The target is ferrous iron transport protein A from Blattabacterium, or possibly one domain of it. Its binding site spans strands, helices and the loops around them, and the binder is a 124-residue nanobody.

Target sequence: MNLSNLKKGEKGIIKGYKNDNFPIKLLELGILPGVKFEILFVSIFYDPLCISYDQSCLALRKKEAENIIIEPI

Starting nanobody: QVQLQESGGGLVQAGGSLRLSCATSTHLSSIEAMAWFRQAPGKEREFVAVLFLSEDYLDYANSVKNRFTISRDNAKNTVYLQMNSLKPEDTAVYYCAAWLESVNGGIPIMKVNWGQGTQVTVSS

Computed backbone of the complex, before any changes:
Amino acid sequence: MNLSNLKKGEKGIIKGYKNDNFPIKLLELGILPGVKFEILFVSIFYDPLCISYDQSCLALRKKEAENIIIEPI
Amino acid sequence: QVQLQESGGGLVQAGGSLRLSCATSTHLSSIEAMAWFRQAPGKEREFVAVLFLSEDYLDYANSVKNRFTISRDNAKNTVYLQMNSLKPEDTAVYYCAAWLESVNGGIPIMKVNWGQGTQVTVSS
């Protein structure tokens, strides 16, 4: 299950990244395994989507969100 | 990358109205989305409303649906939040936020840009 599968208001935990190839930019922004997040809002085409995590807020393109492996809460 | 300036906050009686403005330092055509957040004392910042500028698509937090309206004026590079039927629980600092795609292209992450906030106080 990946980050793009969740809807507004749904929560999850980051588990990993596609092919174990976590981009350094995401790690620097605090997107790490074990981090809890909430979907704040999504556009009409689910691109982009905004997540809240650890006092931060980040918008991601759907293509990048599809690479982030999550477990829903 | 973009500067945001909120205005229009103040003190208002319950049931009253206010309009917040968020002026941007760049053309709205270069901004993917603009949103309003609010933070009451001792609480986490919460989402209020979003406008996806390229899609002209709106969404609202359930707590403000049918009372608040987000809109824009492209000529003034400004986004508005019309707040009607205000309640004491709407008391908070209201922040404007903007997401822009990277000028380098191909980067799928959009960093949030925050304004300084404007205080809204609703008395009973």
């Amino acid at each position: 299950m990946n980050l793009s599968n969740l809807k507004k208001g749904e929560k999850g935990i980051i588990k990993g990244y596609k092919n174990d190839n976590f981009p350094i930019k995401l790690l620097e922004l605090g997107i790490l395994p074990g981090v809890k997040f909430e979907i704040l809002f999504v556009s009409i085409f689910y691109d982009p989507l905004c997540i809240s995590y650890d006092q931060s807020c980040l918008a991601l393109r759907k293509k990048e969100a599809e690479n982030i492996i999550i477990e829903p809460i | 990358q973009v500067q945001l300036q909120e205005s229009g906050g103040g003190l208002v009686q319950a049931g009253g109205s206010l309009r917040l403005s968020c002026a941007t330092s760049t053309h709205l055509s270069s901004i993917e989305a603009m949103a309003w957040f609010r933070q009451a004392p001792g609480k986490e910042r919460e989402f209020v409303a979003v406008l996806f500028l390229s899609e002209d698509y709106l969404d609202y937090a359930n707590s403000v649906k049918n009372r608040f309206t987000i809109s824009r004026d492209n000529a003034k590079n400004t986004v508005y939040l019309q707040m009607n039927s205000l309640k004491p629980e709407d008391t908070a600092v209201y922040y404007c936020a903007a997401w822009l795609e990277s000028v380098n292209g191909g980067i799928p992450i959009m960093k949030v840009n925050w304004g300084q906030g404007t205080q809204v106080t609703v008395s009973s």

Residues are numbered sequentially along each chain, without an antibody numbering scheme. All structures and binding outcomes here are computed, and none has been measured. Swaps are always in the binder, and each trial is built on and compared with the running best, initially the starting nanobody.

Trial 1 swaps F to L at position 52 in CDR2 and M to F at position 110 in CDR3. F52 rests on target F41, V42, S43 and P48, while M110 lies against target P48, A59, L60 and R61 and makes a backbone hydrogen bond with A59. The variant is predicted to bind more weakly and is dropped. It has no reliable modelled pose, so neither swap can be singled out.

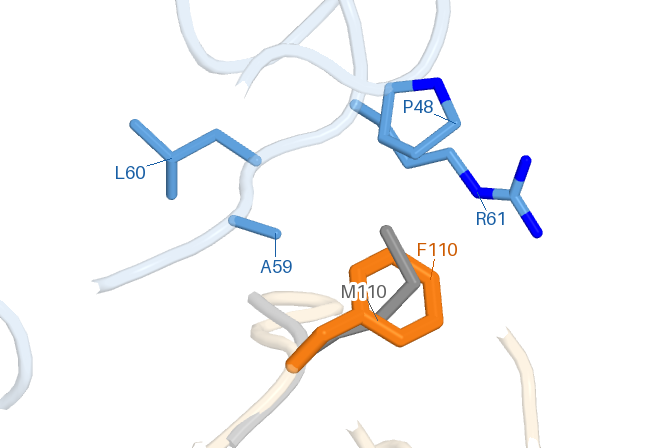
M to F at position 110 near target P48, A59, L60 and R61, with the old side chain gray, the new one orange and target residues blue. These views use one predicted model apiece and draw its polar contacts as dashes; the discussion ignores those that don't recur across predictions.

Trial 2 swaps E to W at position 32 in CDR1 and D to E at position 59 in CDR2. E32 touches target P48 and forms a salt bridge with target R61, and binder D59 forms another with target K8. The pair underperforms in silico and is discarded. Its placement is too uncertain to show whether the bulky ring or the longer acid is responsible.

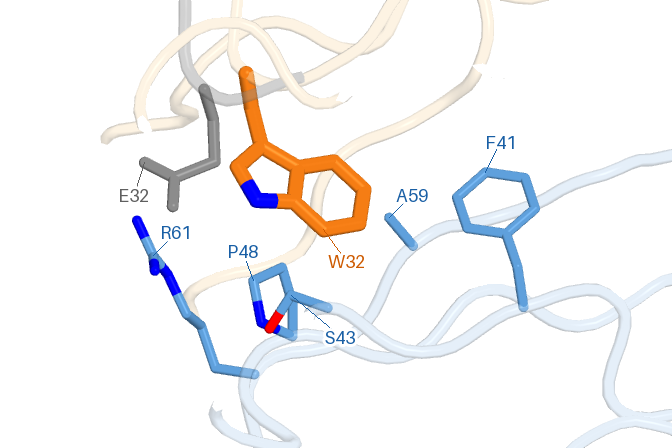
E to W at position 32, with target F41, S43, P48, A59 and R61.

Trial 3 swaps F to E at position 52 and P to E at position 108 in CDR3. F52 covers the patch around target F41, and P108 leans on target R61 and E64. This is predicted to be deleterious and is not kept. No dependable pose emerges, though a charge on a largely nonpolar patch, or an acid beside target E64, could be costly.

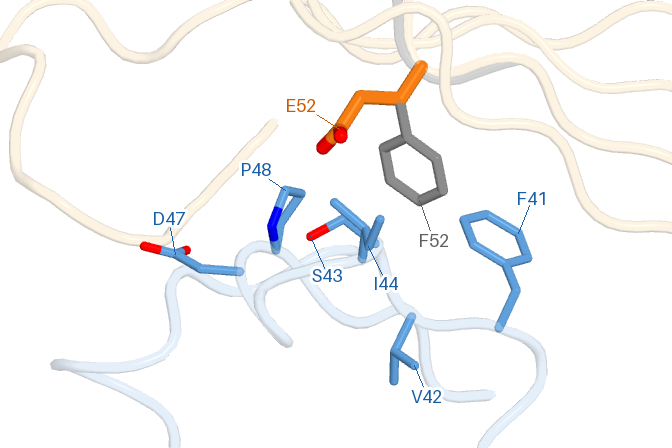
F to E at position 52, overlaid on the earlier design's pose, with target F41, V42, S43, I44, D47 and P48.

Trial 4 swaps E to M at position 32, the salt-bridge partner of target R61, and V to A at position 112 in CDR3, where valine only grazes target C57. The result is predicted to be neutral, so the running best stands. M32 still touches target P48 without the salt bridge, and A112 makes a backbone hydrogen bond with target C57. The bridge may be dispensable, or gains may offset its loss.

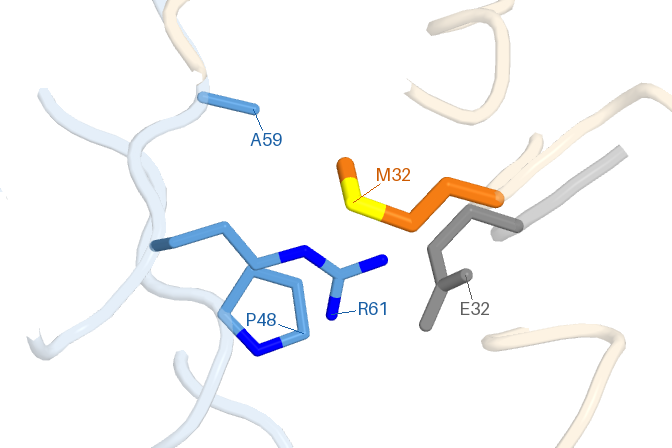
E to M at position 32, with target P48, A59 and R61.

Trial 5 swaps W to F at position 99 and K to L at position 111, both in CDR3. W99 sits on target F41, C50 and A59, while K111 has no stable contact. The variant is predicted to bind more tightly and becomes the running best. F99 keeps the old partners and adds target C57, and L111 reaches target L29. The smaller ring may fit better, and leucine suits a nonpolar neighbour, but the credit cannot be divided.

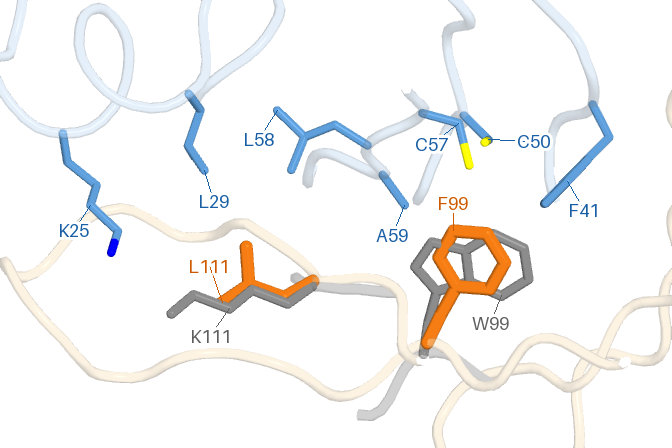
W to F at position 99 and K to L at position 111, with target K25, L29, F41, C50, C57, L58 and A59.

Trial 6 swaps Y to V at position 57 in CDR2 and L to F at position 111. Binder Y57 lies along target S43 and I44, and L111 meets target L29. Predicted binding is much weaker, and both swaps are dropped. With no trustworthy pose, lost coverage of the target loop and crowding at L29 remain only guesses.

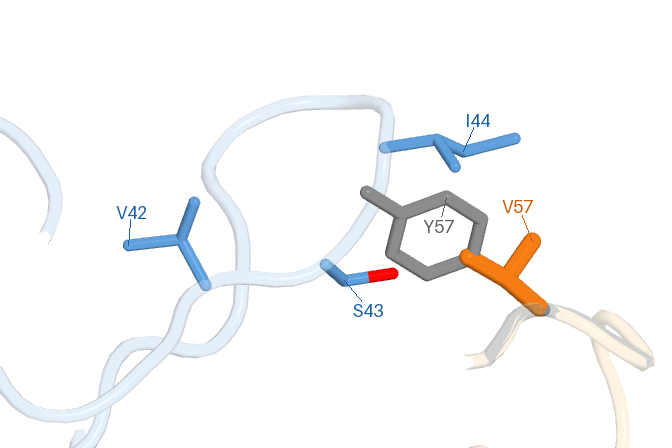
Y to V at position 57, overlaid on the earlier design's pose, with target V42, S43 and I44.

Trial 7 swaps A to I at position 33 in CDR1, where alanine makes no lasting contact. This strongly outperforms in silico and becomes the running best. I33 reaches target F41 and P48, probably filling a nonpolar gap that alanine leaves open. Binder I109 also picks up target L26 and L29, and the gain comes despite lost hydrogen bonds to target S43 and R61.

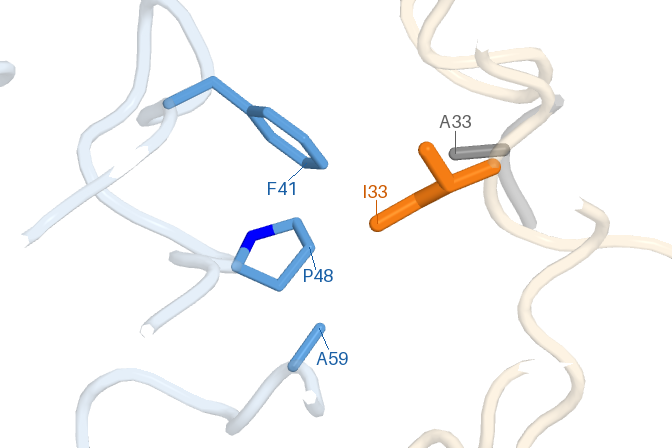
A to I at position 33, with target F41, P48 and A59.

Trial 8 swaps E to R at position 101 in CDR3, where glutamate forms a salt bridge with target R61. The swap is predicted to be deleterious and is rejected. R101 finds no steady partner, and CDR3 loses its contacts from I107 and I109 to target L26. Replacing an attraction with like charges is the likely cause.

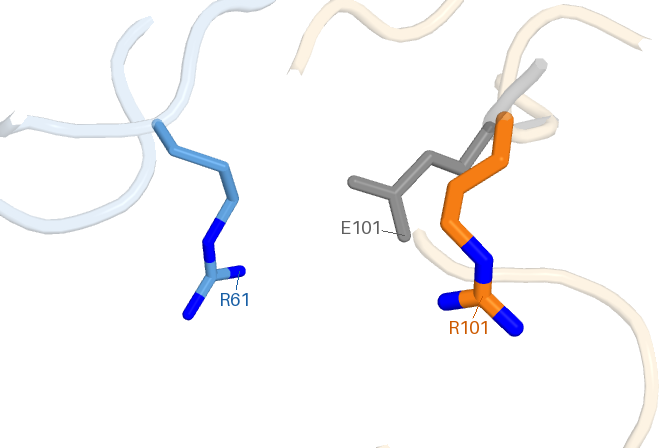
E to R at position 101, with target R61.

Trial 9 swaps E to F at position 55 in CDR2 and M to Q at position 110. E55 brushes target S43, D47 and P48, while M110 lies on target P48, A59 and R61. The variant is predicted to bind far more weakly and is set aside. F55 settles on target S43 and F45, and Q110 keeps the backbone bond to target A59 but loses R61. A polar amide may suit this spot less than methionine does, although F55 could equally be responsible.

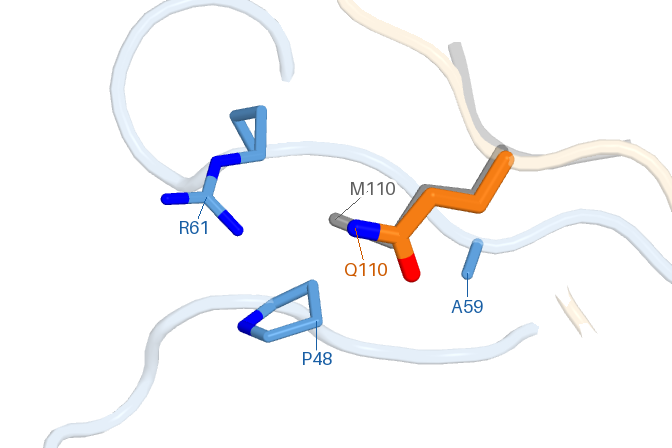
M to Q at position 110, with target P48, A59 and R61.

Trial 10 swaps V to L at position 112, which now rests against target C57. It underperforms badly in silico, so valine stays. L112 still touches target C57, but binder W114 loses that contact and F99 loses target L58. Since alanine was tolerated here as part of a pair, the likely problem is extra bulk displacing the neighbours.

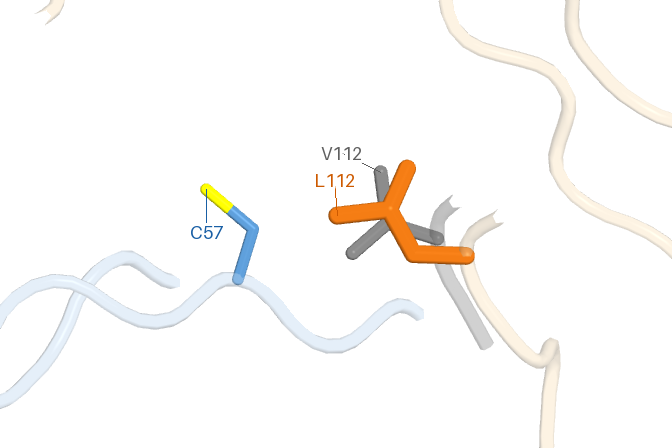
V to L at position 112, with target C57.

Trial 11 swaps F to S at position 52 and Y to L at position 57. Together the old rings cover target F41 through I44, plus P48. The pair is predicted to be strongly deleterious and is not kept. S52 makes no consistent contact, and binder L57 shifts to target I44 and F45. Uncovering the F41 patch is a plausible cause, though not an isolated one.

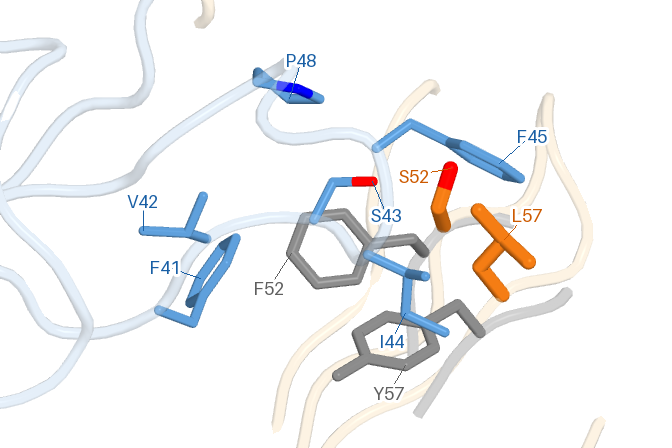
F to S at position 52 and Y to L at position 57, with target F41, V42, S43, I44, F45 and P48.

Trial 12 swaps I to F at position 33, which touches target F41 and P48, and V to T at position 112, which touches target C57. Binding is predicted to be much weaker, and the running best is unchanged. F33 adds target A59 and T112 hydrogen-bonds to the backbone of target C57, but F99 loses target C57 and L58, and L111 loses target L29. Either the larger ring or the new hydroxyl may unseat CDR3.

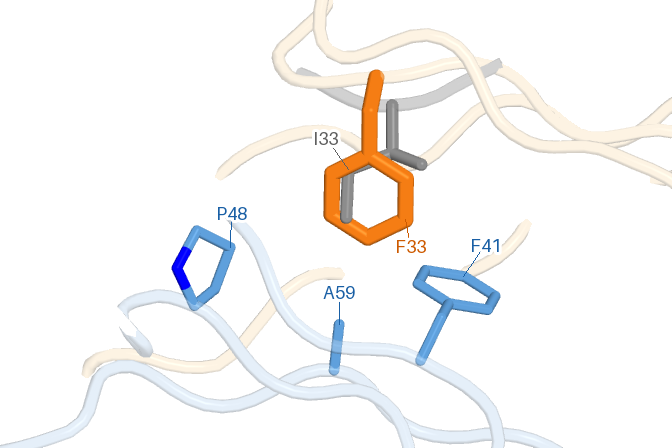
I to F at position 33, with target F41, P48 and A59.

Trial 13 swaps F to N at position 99, whose ring spans target F41, C50, C57, L58 and A59. The variant falls far behind in silico and is discarded. Its pose is unresolved, but a small polar side chain probably cannot cover the nonpolar surface that both phenylalanine and tryptophan occupy.

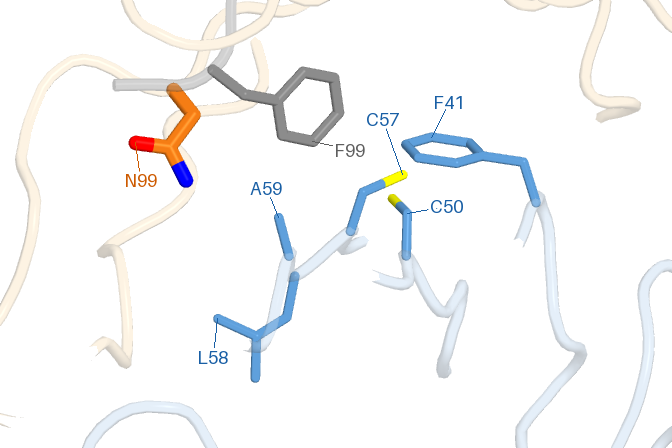
F to N at position 99, with target F41, C50, C57, L58 and A59.

Trial 14 swaps E to D at position 32, which pairs with target R61. The swap is predicted to be neutral and is not carried forward. D32 keeps the salt bridge, suggesting that the length of this acid matters little.

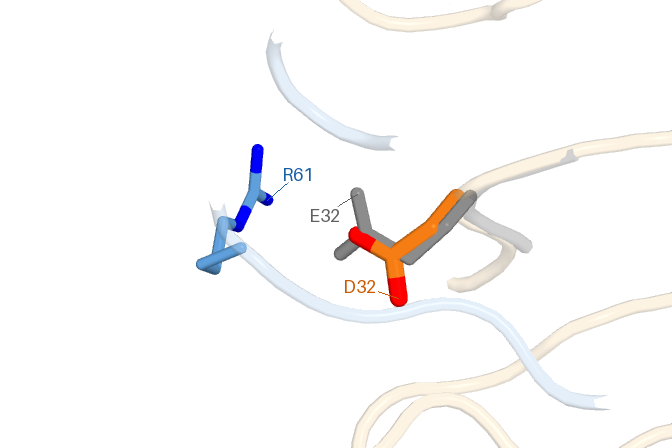
E to D at position 32, with target R61.

Trial 15 swaps E to Q at position 32 and G to S at position 105 in CDR3. E32 has its salt bridge to target R61, while G105 has no regular contact. The pair is predicted to be beneficial and becomes the running best. Q32 only skims target R61, S105 meets target K25, and P108 regains a backbone hydrogen bond with target R61. CDR3 may be better seated, and the charge at 32 again looks dispensable, but neither swap is tested alone.

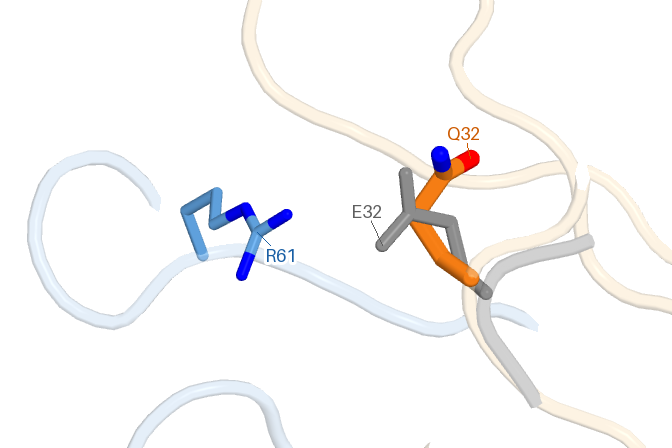
E to Q at position 32, with target R61.

Trial 16 swaps F to W at position 52, over target F41, V42, S43 and P48, and Y to K at position 57, beside target S43 and I44. The variant is predicted to bind far more weakly and is dropped. W52 retains the old contacts, whereas binder K57 has no stable ones and E55 loses target I44. This points to the missing tyrosine, though a poor tryptophan fit is not excluded.

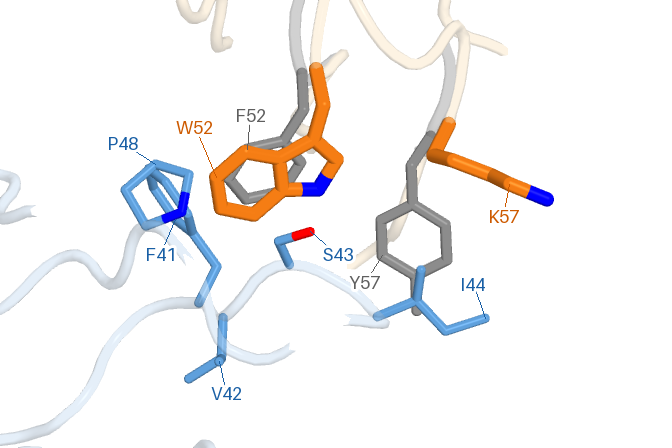
F to W at position 52 and Y to K at position 57, with target F41, V42, S43, I44 and P48.

The overall best comes from trial 15 and carries Q32, I33, F99, S105 and L111. It far outperforms the start in silico, with a confidently modelled interface.

Final nanobody: QVQLQESGGGLVQAGGSLRLSCATSTHLSSIQIMAWFRQAPGKEREFVAVLFLSEDYLDYANSVKNRFTISRDNAKNTVYLQMNSLKPEDTAVYYCAAFLESVNSGIPIMLVNWGQGTQVTVSS

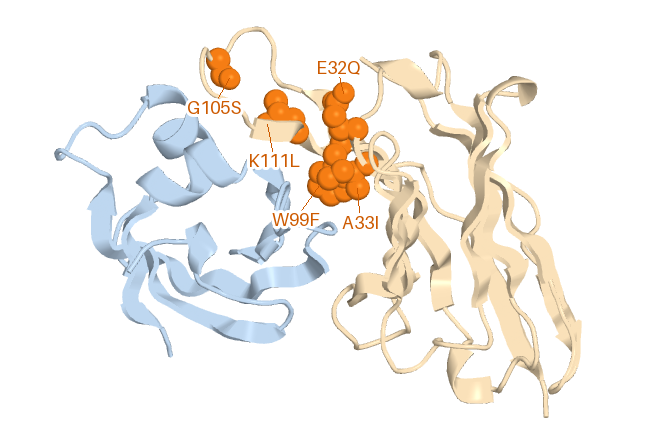
The whole final complex, with the target pale blue, the binder pale orange and side chains that differ from the start as orange spheres.

The predictions favor close nonpolar packing around target F41, supplied by binder I33, F47, V50, F52 and F99. The best-supported choices are isoleucine over alanine at 33 and an aromatic ring at 99. Binder F52, Y57 and M110 look worth keeping, since every variant replacing them scores worse, although always alongside a second swap.

Along CDR3, the predictions favor nonpolar side chains: I107 near target L26, I109 on target L58 and L60, L111 on target L29, and nothing larger than valine at 112. Binder P108 and M110 add backbone hydrogen bonds to target R61 and A59. Binder D59 pairs with target K8, and glutamate is preferred to arginine at 101, while 32 needs no charge. The things to avoid are a small polar residue at 99, a positive charge facing target R61, and extra bulk beside target C57.